Engineer: What are the two sequences we start from?

Analyst: The target is the surface-adhesin protein E-like domain-containing protein from Rhodocyclales, possibly just one domain of it.
Target: MKTIHLIFPLVLASFAGVSQAESLRGISVVNNGSYALDTDSIVHSNGKTAFTVLTNYTNKMKAPNGAEYMKASNTFLADCKAKTQALTGVTLMDGAGKTVYTYTPTPAEAPMITPEKNSLDDRIMQMACRAK
The binder is a 70-residue minibinder of three helices.
Starting binder: SARSLIERYARKYERAIRRARKKDPEEARKALRSYERAIRFNRFLSSNPIFSGQYEKILRALERVYRELQ

The two are predicted to dock like this:
């Protein structure tokens, strides 16, 4: 909850936990996990849209540092007109939500690429681009 | 198209390395190490079931072009 003059603590306090715990829109449950767009993460700026995707895997995964993870928080930057996106941040967490690995890829490592039409990546990006 | 952007991305690395090779062996080695890091990162992403389709295509393009440089 953010107020410029802290005048709405009563009304927005009932949603404070929701704002801090991210507002989620469930996208898909598939064979390997569940995925949600964090709608509170969506920022439209400079002709681009930044957003976060939260993932819960059904099985233990192995991070580049060898740690086991079961959750991910991945950030993206999209050009909604060009329909391209790049991965801009990786946070991997264990089943309890403790961070075990983070990485900020360079643009050379994670380029702006067009997702395949109607893929999960494409649908998530379209939702983020349409959000207000 | 998605394939066209992926191919251009891999060819950017190729061009950078070939230019560096003509100028300075040390810059060519640095550019090659950067390319190898990009391959490793995209391999990690391609092993992730959520990203696998798109990042597998990126990885394959990078590996193909990398082999052409050898």
């Amino acid at each position: 909850m953010k107020t410029i003059h802290l005048i709405f603590p009563l009304v927005l306090a009932s949603f404070a936990g929701v704002s801090q715990a991210e507002s989620l829109r469930g996208i898909s449950v598939v064979n390997n996990g569940s995925y949600a767009l964090d709608t509170d993460s969506i920022v439209h700026s400079n002709g681009k849209t930044a957003f976060t995707v939260l993932t819960n895997y059904t099985n233990k995964m192995k991070a580049p540092n060898g740690a086991e993870y079961m959750k991910a928080s991945n950030t993206f930057l999209a050009d909604c007109k060009a329909k391209t996106q790049a991965l801009t941040g990786v946070t991997l967490m264990d089943g309890a939500g403790k961070t075990v690995y983070t990485y900020t890829p360079t643009p050379a490592e994670a380029p702006m690429i067009t997702p395949e039409k109607n893929s999960l990546d494409d649908r998530i990006m379209q939702m983020a681009c349409r959000a207000k | 198209s998605a394939r066209s952007l992926i191919e251009r991305y891999a060819r950017k690395y190729e061009r950078a390395i070939r230019r560096a090779r003509k100028k300075d062996p040390e810059e060519a080695r640095k550019a090659l190490r950067s390319y190898e890091r990009a391959i490793r990162f995209n391999r990690f992403l391609s092993s992730n079931p959520i990203f696998s389709g798109q990042y597998e295509k990126i990885l394959r393009a990078l590996e193909r072009v990398y082999r052409e440089l050898q």

Engineer: Where on the target does it sit?

Analyst: On a face of strands rich in tyrosine and greasy side chains, including the target's Tyr35, Tyr57, Leu87 and Tyr103, and on a loop running from Pro105 to Glu116. The binder's helix 1 lies along that loop, helix 2 spans the loop and the strands, the loop after helix 2 (residues 48 to 52) meets the tyrosines, and helix 3 returns to the target's Ile113 to Glu116. Every pose and every effect we discuss is computed with a model that predicts structures; none is measured.

Engineer: Begin with L45I, in helix 2. What does the old residue do?

Analyst: The binder's Leu45 rests against the target's Leu87. The edit is predicted to be beneficial, so this mutant becomes the running best. Ile45 keeps the same contact, while the binder's Phe41 gains the target's Ala110 and its Tyr55 gains Ile113. Both side chains are greasy and equal in size, so perhaps the branched shape simply fits better; the contacts don't settle it.

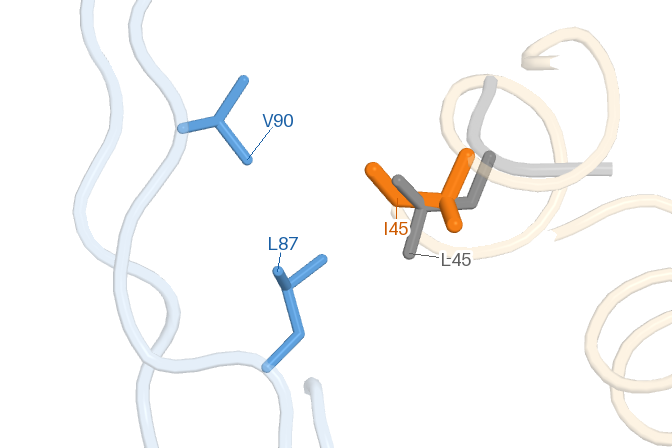
L45I in close-up, with the old side chain in gray, the new one in orange and the target's Leu87 and Val90 in blue. These views use one predicted model apiece and draw its polar contacts as dashes; some don't hold up in repeat predictions, and the text doesn't count them.

Engineer: Next is Y9F, in helix 1. What is at stake there?

Analyst: The binder's Tyr9 hydrogen-bonds to the backbone of the target's Ala108 and lies against Pro111. Y9F is predicted to be neutral, and the running best stays as it is. Phe9 has no hydroxyl, so the hydrogen bond goes, but the ring still covers Ala108 and Pro111. That retained greasy contact probably offsets the loss.

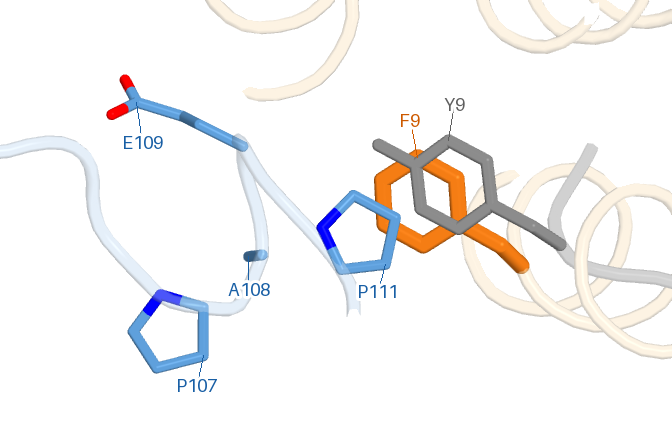
Y9F in close-up, with the target's Pro107, Ala108, Glu109 and Pro111.

Engineer: And R33E, in helix 2, which reverses a charge?

Analyst: The binder's Arg33 has no steady contact with the target. The edit is expected to leave affinity about where it was, and it is not kept. Glu33 finds no steady contact either, so the charge probably sits too far from the target to matter much.

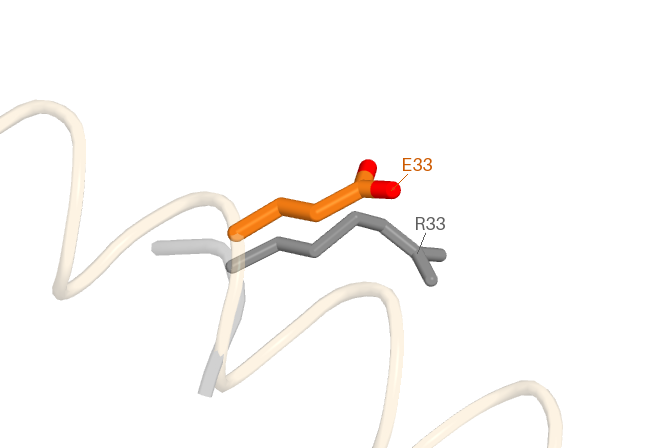
R33E in close-up, where no target residue is close enough to be drawn.

Engineer: What about L5M, near the start of helix 1?

Analyst: In the running best, the binder's Leu5 only grazes the target's Thr84, Met112 and Thr114. L5M is expected to enhance affinity, and it is carried forward. Met5 now makes firm contact with Thr84 and Ile113, and the neighboring Ile6 also reaches Ile113, though the binder's Tyr55 and Ile58 let go of it. A longer, flexible greasy side chain likely fills this spot better.

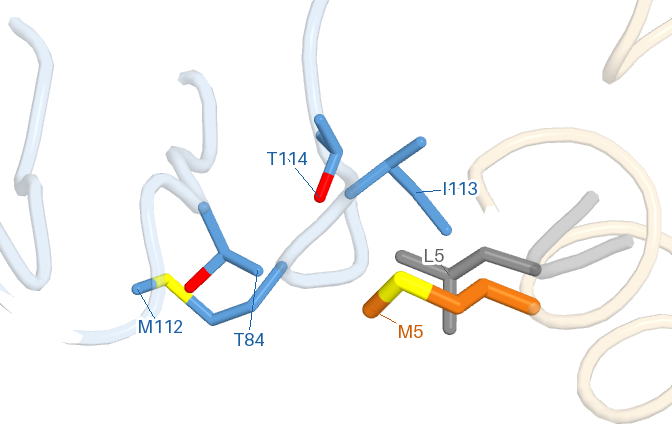
L5M in close-up, with the target's Thr84, Met112, Ile113 and Thr114.

Engineer: Y9F comes up again, now on this newer background. Does the old residue do the same job?

Analyst: Slightly more: the binder's Tyr9 now hydrogen-bonds to the backbone of both Ala108 and Glu109 on the target, and still covers Ala108 and Pro111. This time the edit is predicted to be deleterious, and it is dropped. Phe9 keeps the greasy contacts but loses both hydrogen bonds, and the binder's Arg37 loses its salt bridge with the target's Glu109. The missing hydroxyl may cost more here than it does on the earlier background.

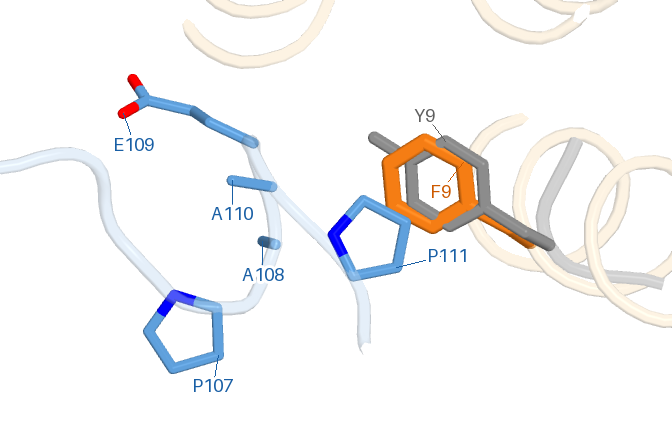
Y9F on the later background, with the target's Pro107, Ala108, Glu109, Ala110 and Pro111.

Engineer: One helical turn further along is Y13H. What does Tyr13 contribute?

Analyst: The binder's Tyr13 hydrogen-bonds to the backbone of the target's Ala108 and packs against that residue. Y13H is predicted to be beneficial and joins the running best. His13 makes the same contacts, and the binder's Ser52 gains a hydrogen bond to the target's Asp121. The smaller ring is still polar enough to hold the bond, but the contacts don't explain why it does better.

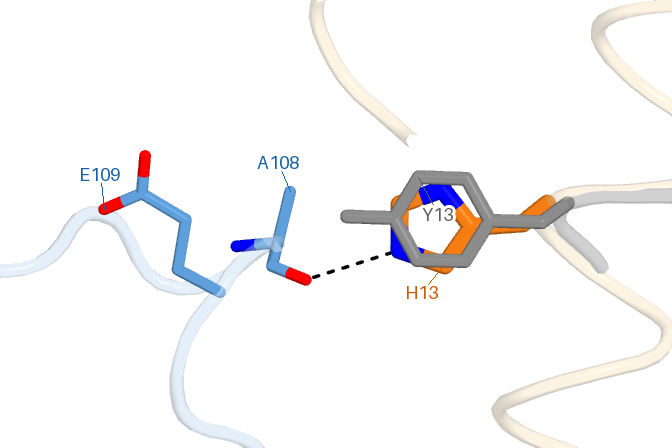
Y13H in close-up, with the target's Ala108 and Glu109.

Engineer: Now the loop after helix 2, with I50E. What surrounds Ile50?

Analyst: The binder's Ile50 nestles among the target's Gly33, Tyr35, Thr55 and Tyr57. The edit is predicted to be strongly deleterious, so the running best is unchanged. The model gives no pose it trusts for this mutant, so new contacts can't be read. Putting a charge in place of a greasy side chain, with nothing else altered around it, is the likely problem.

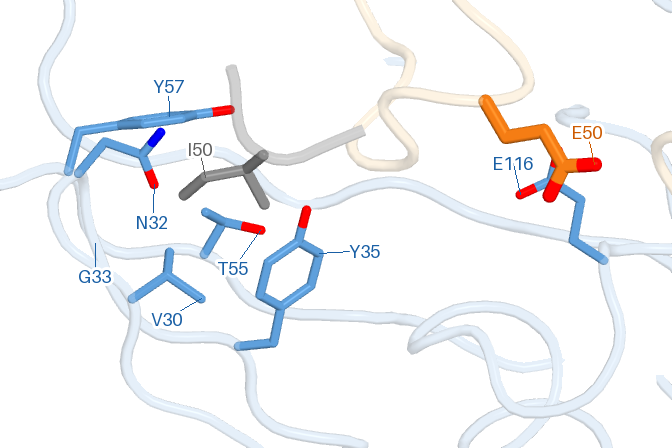
I50E laid onto the earlier design's pose, with the target's Val30, Asn32, Gly33, Tyr35, Thr55, Tyr57 and Glu116.

Engineer: The next mutant carries four edits, A2V+R37A+I45L+N48E. What do the old residues touch?

Analyst: On the binder, Ala2 grazes the target's Ile113 and Thr114, Arg37 packs against Glu109 and forms a salt bridge with it, Ile45 lies on Leu87, and Asn48 packs against and hydrogen-bonds to Tyr57. Together the edits are expected to reduce affinity, and none is kept. Val2 settles on Thr114, Leu45 keeps Leu87, and Glu48 hydrogen-bonds to Tyr57 and Tyr69, but Ala37 loses the salt bridge. Met5 and Ile6 also lose their contacts with Thr84 and Ile113. Nothing here isolates which edit does the harm.

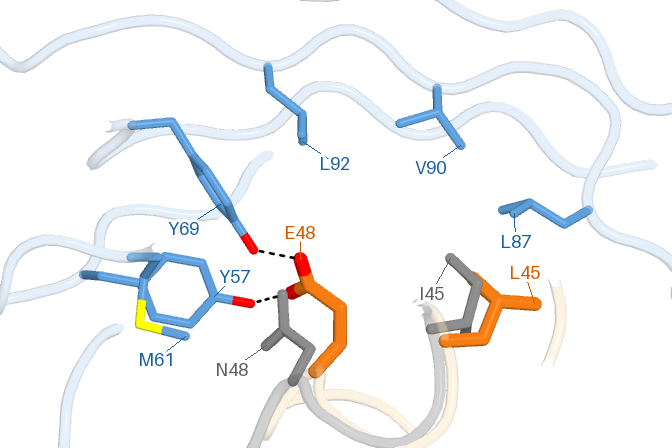
N48E and I45L in close-up, with the target's Tyr57, Met61, Tyr69, Leu87, Val90 and Leu92.

Engineer: Another set of four: Y9F+S34T+N48M+I50E. Two of these are familiar. What are they replacing?

Analyst: Tyr9 again bonds to the backbone of the target's Ala108 and Glu109 and covers Ala108 and Pro111. The binder's Ser34 just grazes Ala108, Asn48 packs against and hydrogen-bonds to Tyr57, and Ile50 sits among Gly33, Tyr35, Thr55 and Tyr57. The combination is predicted to be beneficial, and all four edits enter the running best. Phe9 covers Ala108, Glu109 and Pro111; Thr34 changes little; Met48 lightly touches a patch from Tyr57 to Leu92; and Glu50 packs against Tyr35 and Tyr57, with a hydrogen bond to Tyr57.

Engineer: So Glu50 is acceptable after all?

Analyst: In this company, yes. A greasy Met48 beside it may help, but no mutant separates the four, so the credit stays shared.

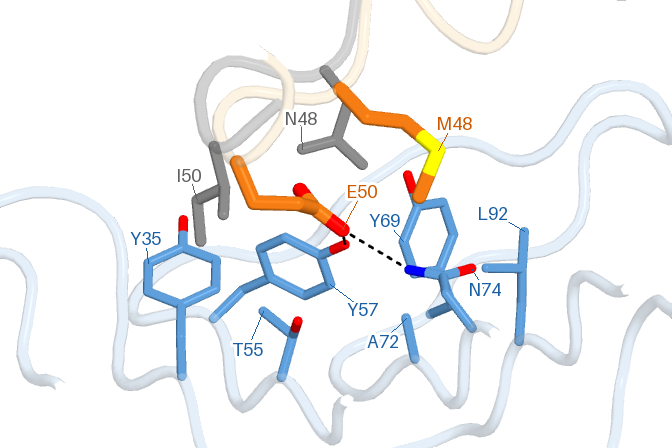
I50E and N48M in close-up, with the target's Tyr35, Thr55, Tyr57, Tyr69, Ala72, Asn74 and Leu92.

Engineer: Then P49W, between those two loop positions?

Analyst: The binder's Pro49 packs against the target's Asn32, Tyr57 and Met61. The edit is predicted to be neutral and is not adopted. Trp49 moves to Tyr35, Val53, Asn74 and Phe76 and hydrogen-bonds to Asp121, but Arg37 loses its contacts with Glu109 and Glu50 leaves Tyr35. The large ring's gains seem to be paid for elsewhere.

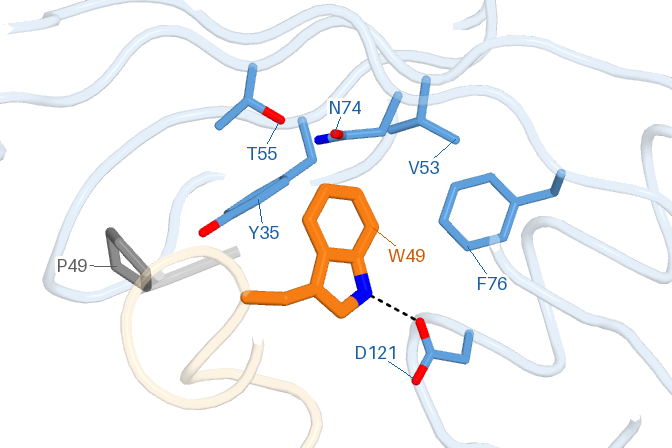
P49W with the old binder laid onto the new pose, and the target's Tyr35, Val53, Thr55, Asn74, Phe76 and Asp121.

Engineer: And F51M, two residues on?

Analyst: The binder's Phe51 covers the target's Asn74, Phe76 and Leu87. Swapping it is expected to make little difference to affinity, and the running best stands. Met51 holds Asn74 and Leu87 but gives up Phe76, and Phe44 loses Val90 and Tyr101. Another sizable greasy side chain probably does most of the same work.

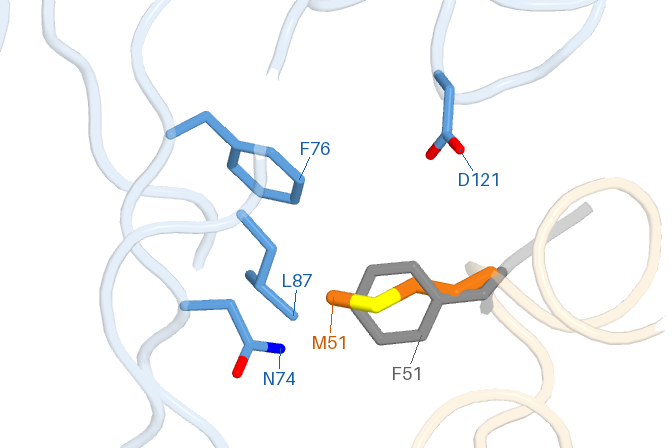
F51M in close-up, with the target's Asn74, Phe76, Leu87 and Asp121.

Engineer: R37L tests the salt bridge on its own. How does it come out?

Analyst: The binder's Arg37 packs against the target's Glu109 and pairs with its charge. Removing that is predicted to be neutral, so the edit is left out. Leu37 only skims Glu109. The salt bridge therefore seems to add little, perhaps because it is exposed to water.

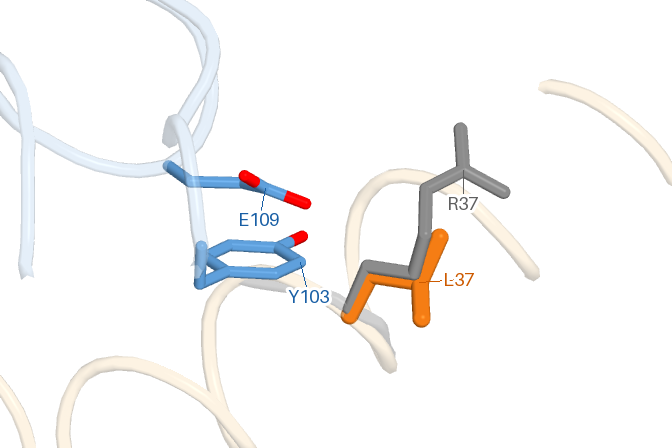
R37L in close-up, with the target's Tyr103 and Glu109.

Engineer: Four at once again: F9H+R37I+P49F+E50A?

Analyst: In the running best, Phe9 covers the target's Ala108, Glu109 and Pro111, Arg37 pairs with Glu109, Pro49 meets Asn32, Tyr57 and Met61, and Glu50 packs against Tyr35 and Tyr57, bonding to the latter. The set is predicted to be deleterious and is rejected. His9 regains a hydrogen bond to the backbone of Ala108, Ile37 stays on Glu109, and Phe49 shifts to Asn74, Phe76 and Leu87, crowding out some of Phe51's contacts. Ala50 touches nothing steadily. That empty spot is a plausible weakness, but the edits can't be told apart.

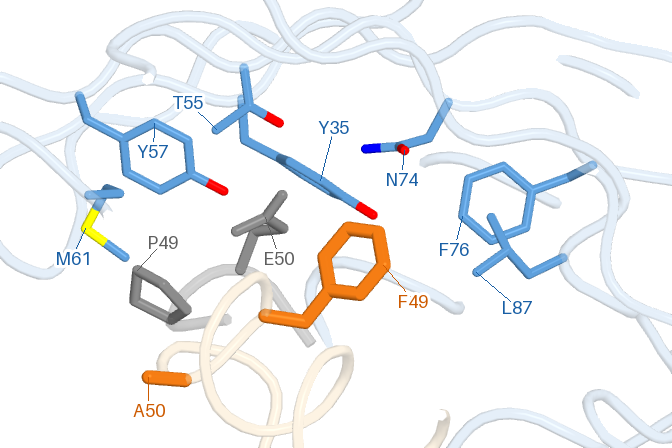
P49F and E50A in close-up, with the target's Tyr35, Thr55, Tyr57, Met61, Asn74, Phe76 and Leu87.

Engineer: Over to helix 3, with Q54K?

Analyst: The binder's Gln54 packs against the target's Ile113 and hydrogen-bonds to the backbone of Thr114. The edit is predicted to be neutral, and Gln54 stays. Lys54 keeps Ile113, forms a salt bridge with Asp121 and hydrogen-bonds to Gln85, but drops the bond to Thr114. One set of polar contacts appears to replace another.

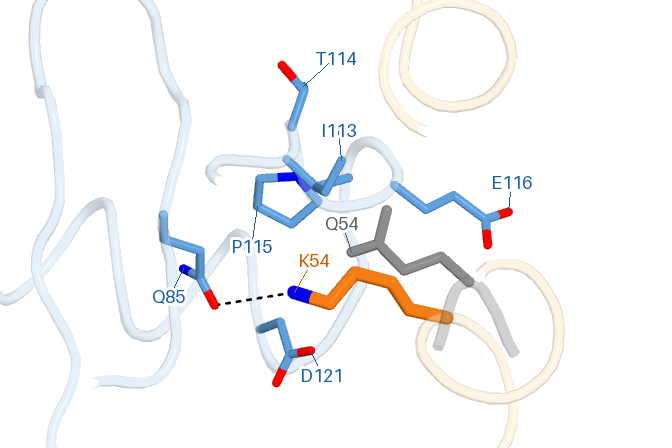
Q54K in close-up, with the target's Gln85, Ile113, Thr114, Pro115, Glu116 and Asp121.

Engineer: And A38S+F44M+E50Q+K57V?

Analyst: The binder's Ala38 packs against the target's Glu109, Phe44 covers Pro64, Val90, Leu92 and Tyr101, Glu50 holds Tyr35 and Tyr57, and Lys57 pairs with Glu116. Overall the set is predicted to be neutral, and the running best holds. Ser38 adds a hydrogen bond to the backbone of Glu109, Met44 keeps only Pro64 and Tyr101, Gln50 bonds to Tyr57 and Tyr69, and Val57 touches nothing steadily. Gains and losses may cancel, so no single edit can be judged.

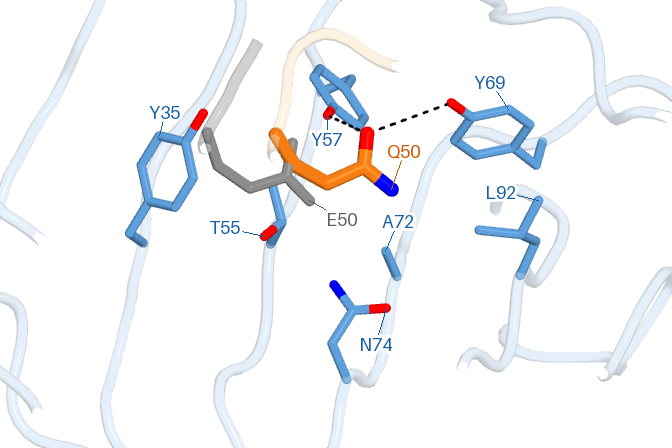
E50Q in close-up, with the target's Tyr35, Thr55, Tyr57, Tyr69, Ala72, Asn74 and Leu92.

Engineer: F41M, in the middle of helix 2?

Analyst: The binder's Phe41 spans the target's Leu87, Tyr103, Pro105, Glu109 and Ala110. The edit is expected to reduce affinity, and it is discarded. Met41 keeps only Tyr103. A broad aromatic ring probably covers this junction of strand and loop better than a slim chain.

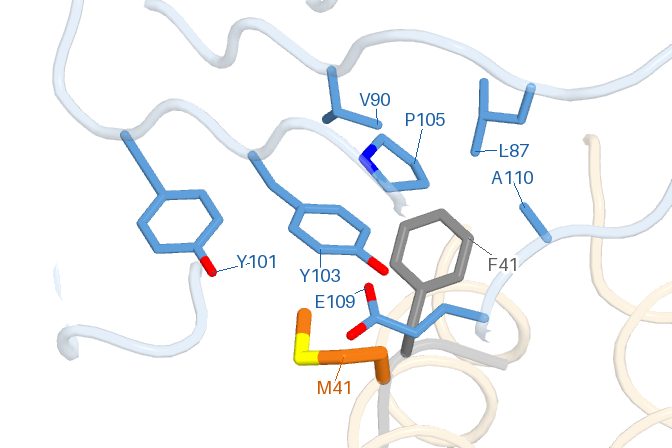
F41M in close-up, with the target's Leu87, Val90, Tyr101, Tyr103, Pro105, Glu109 and Ala110.

Engineer: And S52G, in the loop?

Analyst: In the running best, the binder's Ser52 has no steady contact with the target. The edit is predicted to be neutral, and the serine stays. Gly52 makes no steady contact either, which fits the small effect.

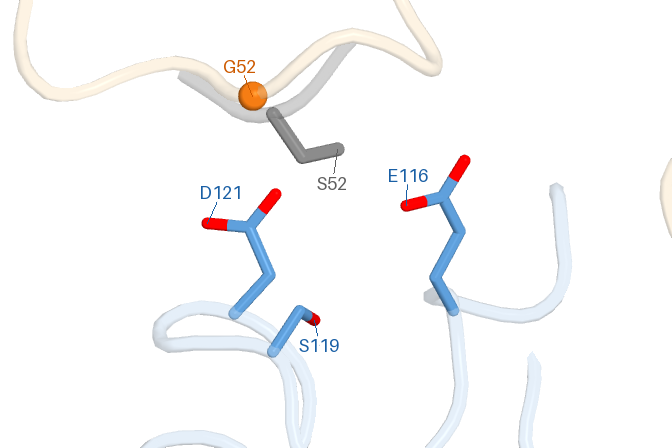
S52G in close-up, with the target's Glu116, Ser119 and Asp121.

Engineer: Which design finishes on top?

Analyst: The mutant carrying L5M, Y9F, Y13H, S34T, L45I, N48M and I50E. It is predicted to be far better than the starting binder, with a confidently modelled interface.
Final binder: SARSMIERFARKHERAIRRARKKDPEEARKALRTYERAIRFNRFISSMPEFSGQYEKILRALERVYRELQ

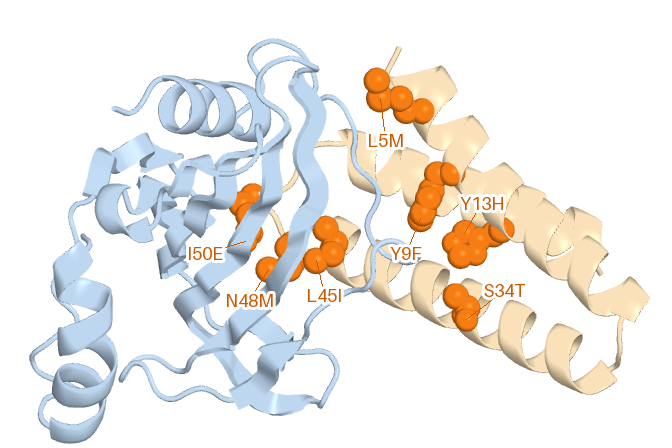
The whole final complex, with the target in pale blue, the binder in pale orange and the side chains that differ from the start as orange spheres.

Engineer: What does this target want from a binder, then?

Analyst: The predictions favor a greasy core with a few well-placed polar contacts. Position 41 wants a broad aromatic over Leu87, Tyr103 and the Pro105 to Ala110 stretch; methionine there is expected to cost affinity. Position 45 favors isoleucine against Leu87, and position 5 favors methionine against Thr84 and Ile113. Position 13 does best with histidine, which holds the backbone of Ala108.

Engineer: And the less settled positions?

Analyst: Position 9 needs a ring over Ala108 and Pro111, but whether tyrosine or phenylalanine is better depends on the background. At position 50, avoid glutamate beside the original Asn48; it does well only alongside Met48 and the other edits made with it, where a side chain that can bond to Tyr57 looks useful. Positions 49, 51 and 54 tolerate the single swaps tried, and the salt bridge from Arg37 to Glu109 looks dispensable. Positions 33 and 52, without steady contacts, offer little to gain from the changes tried.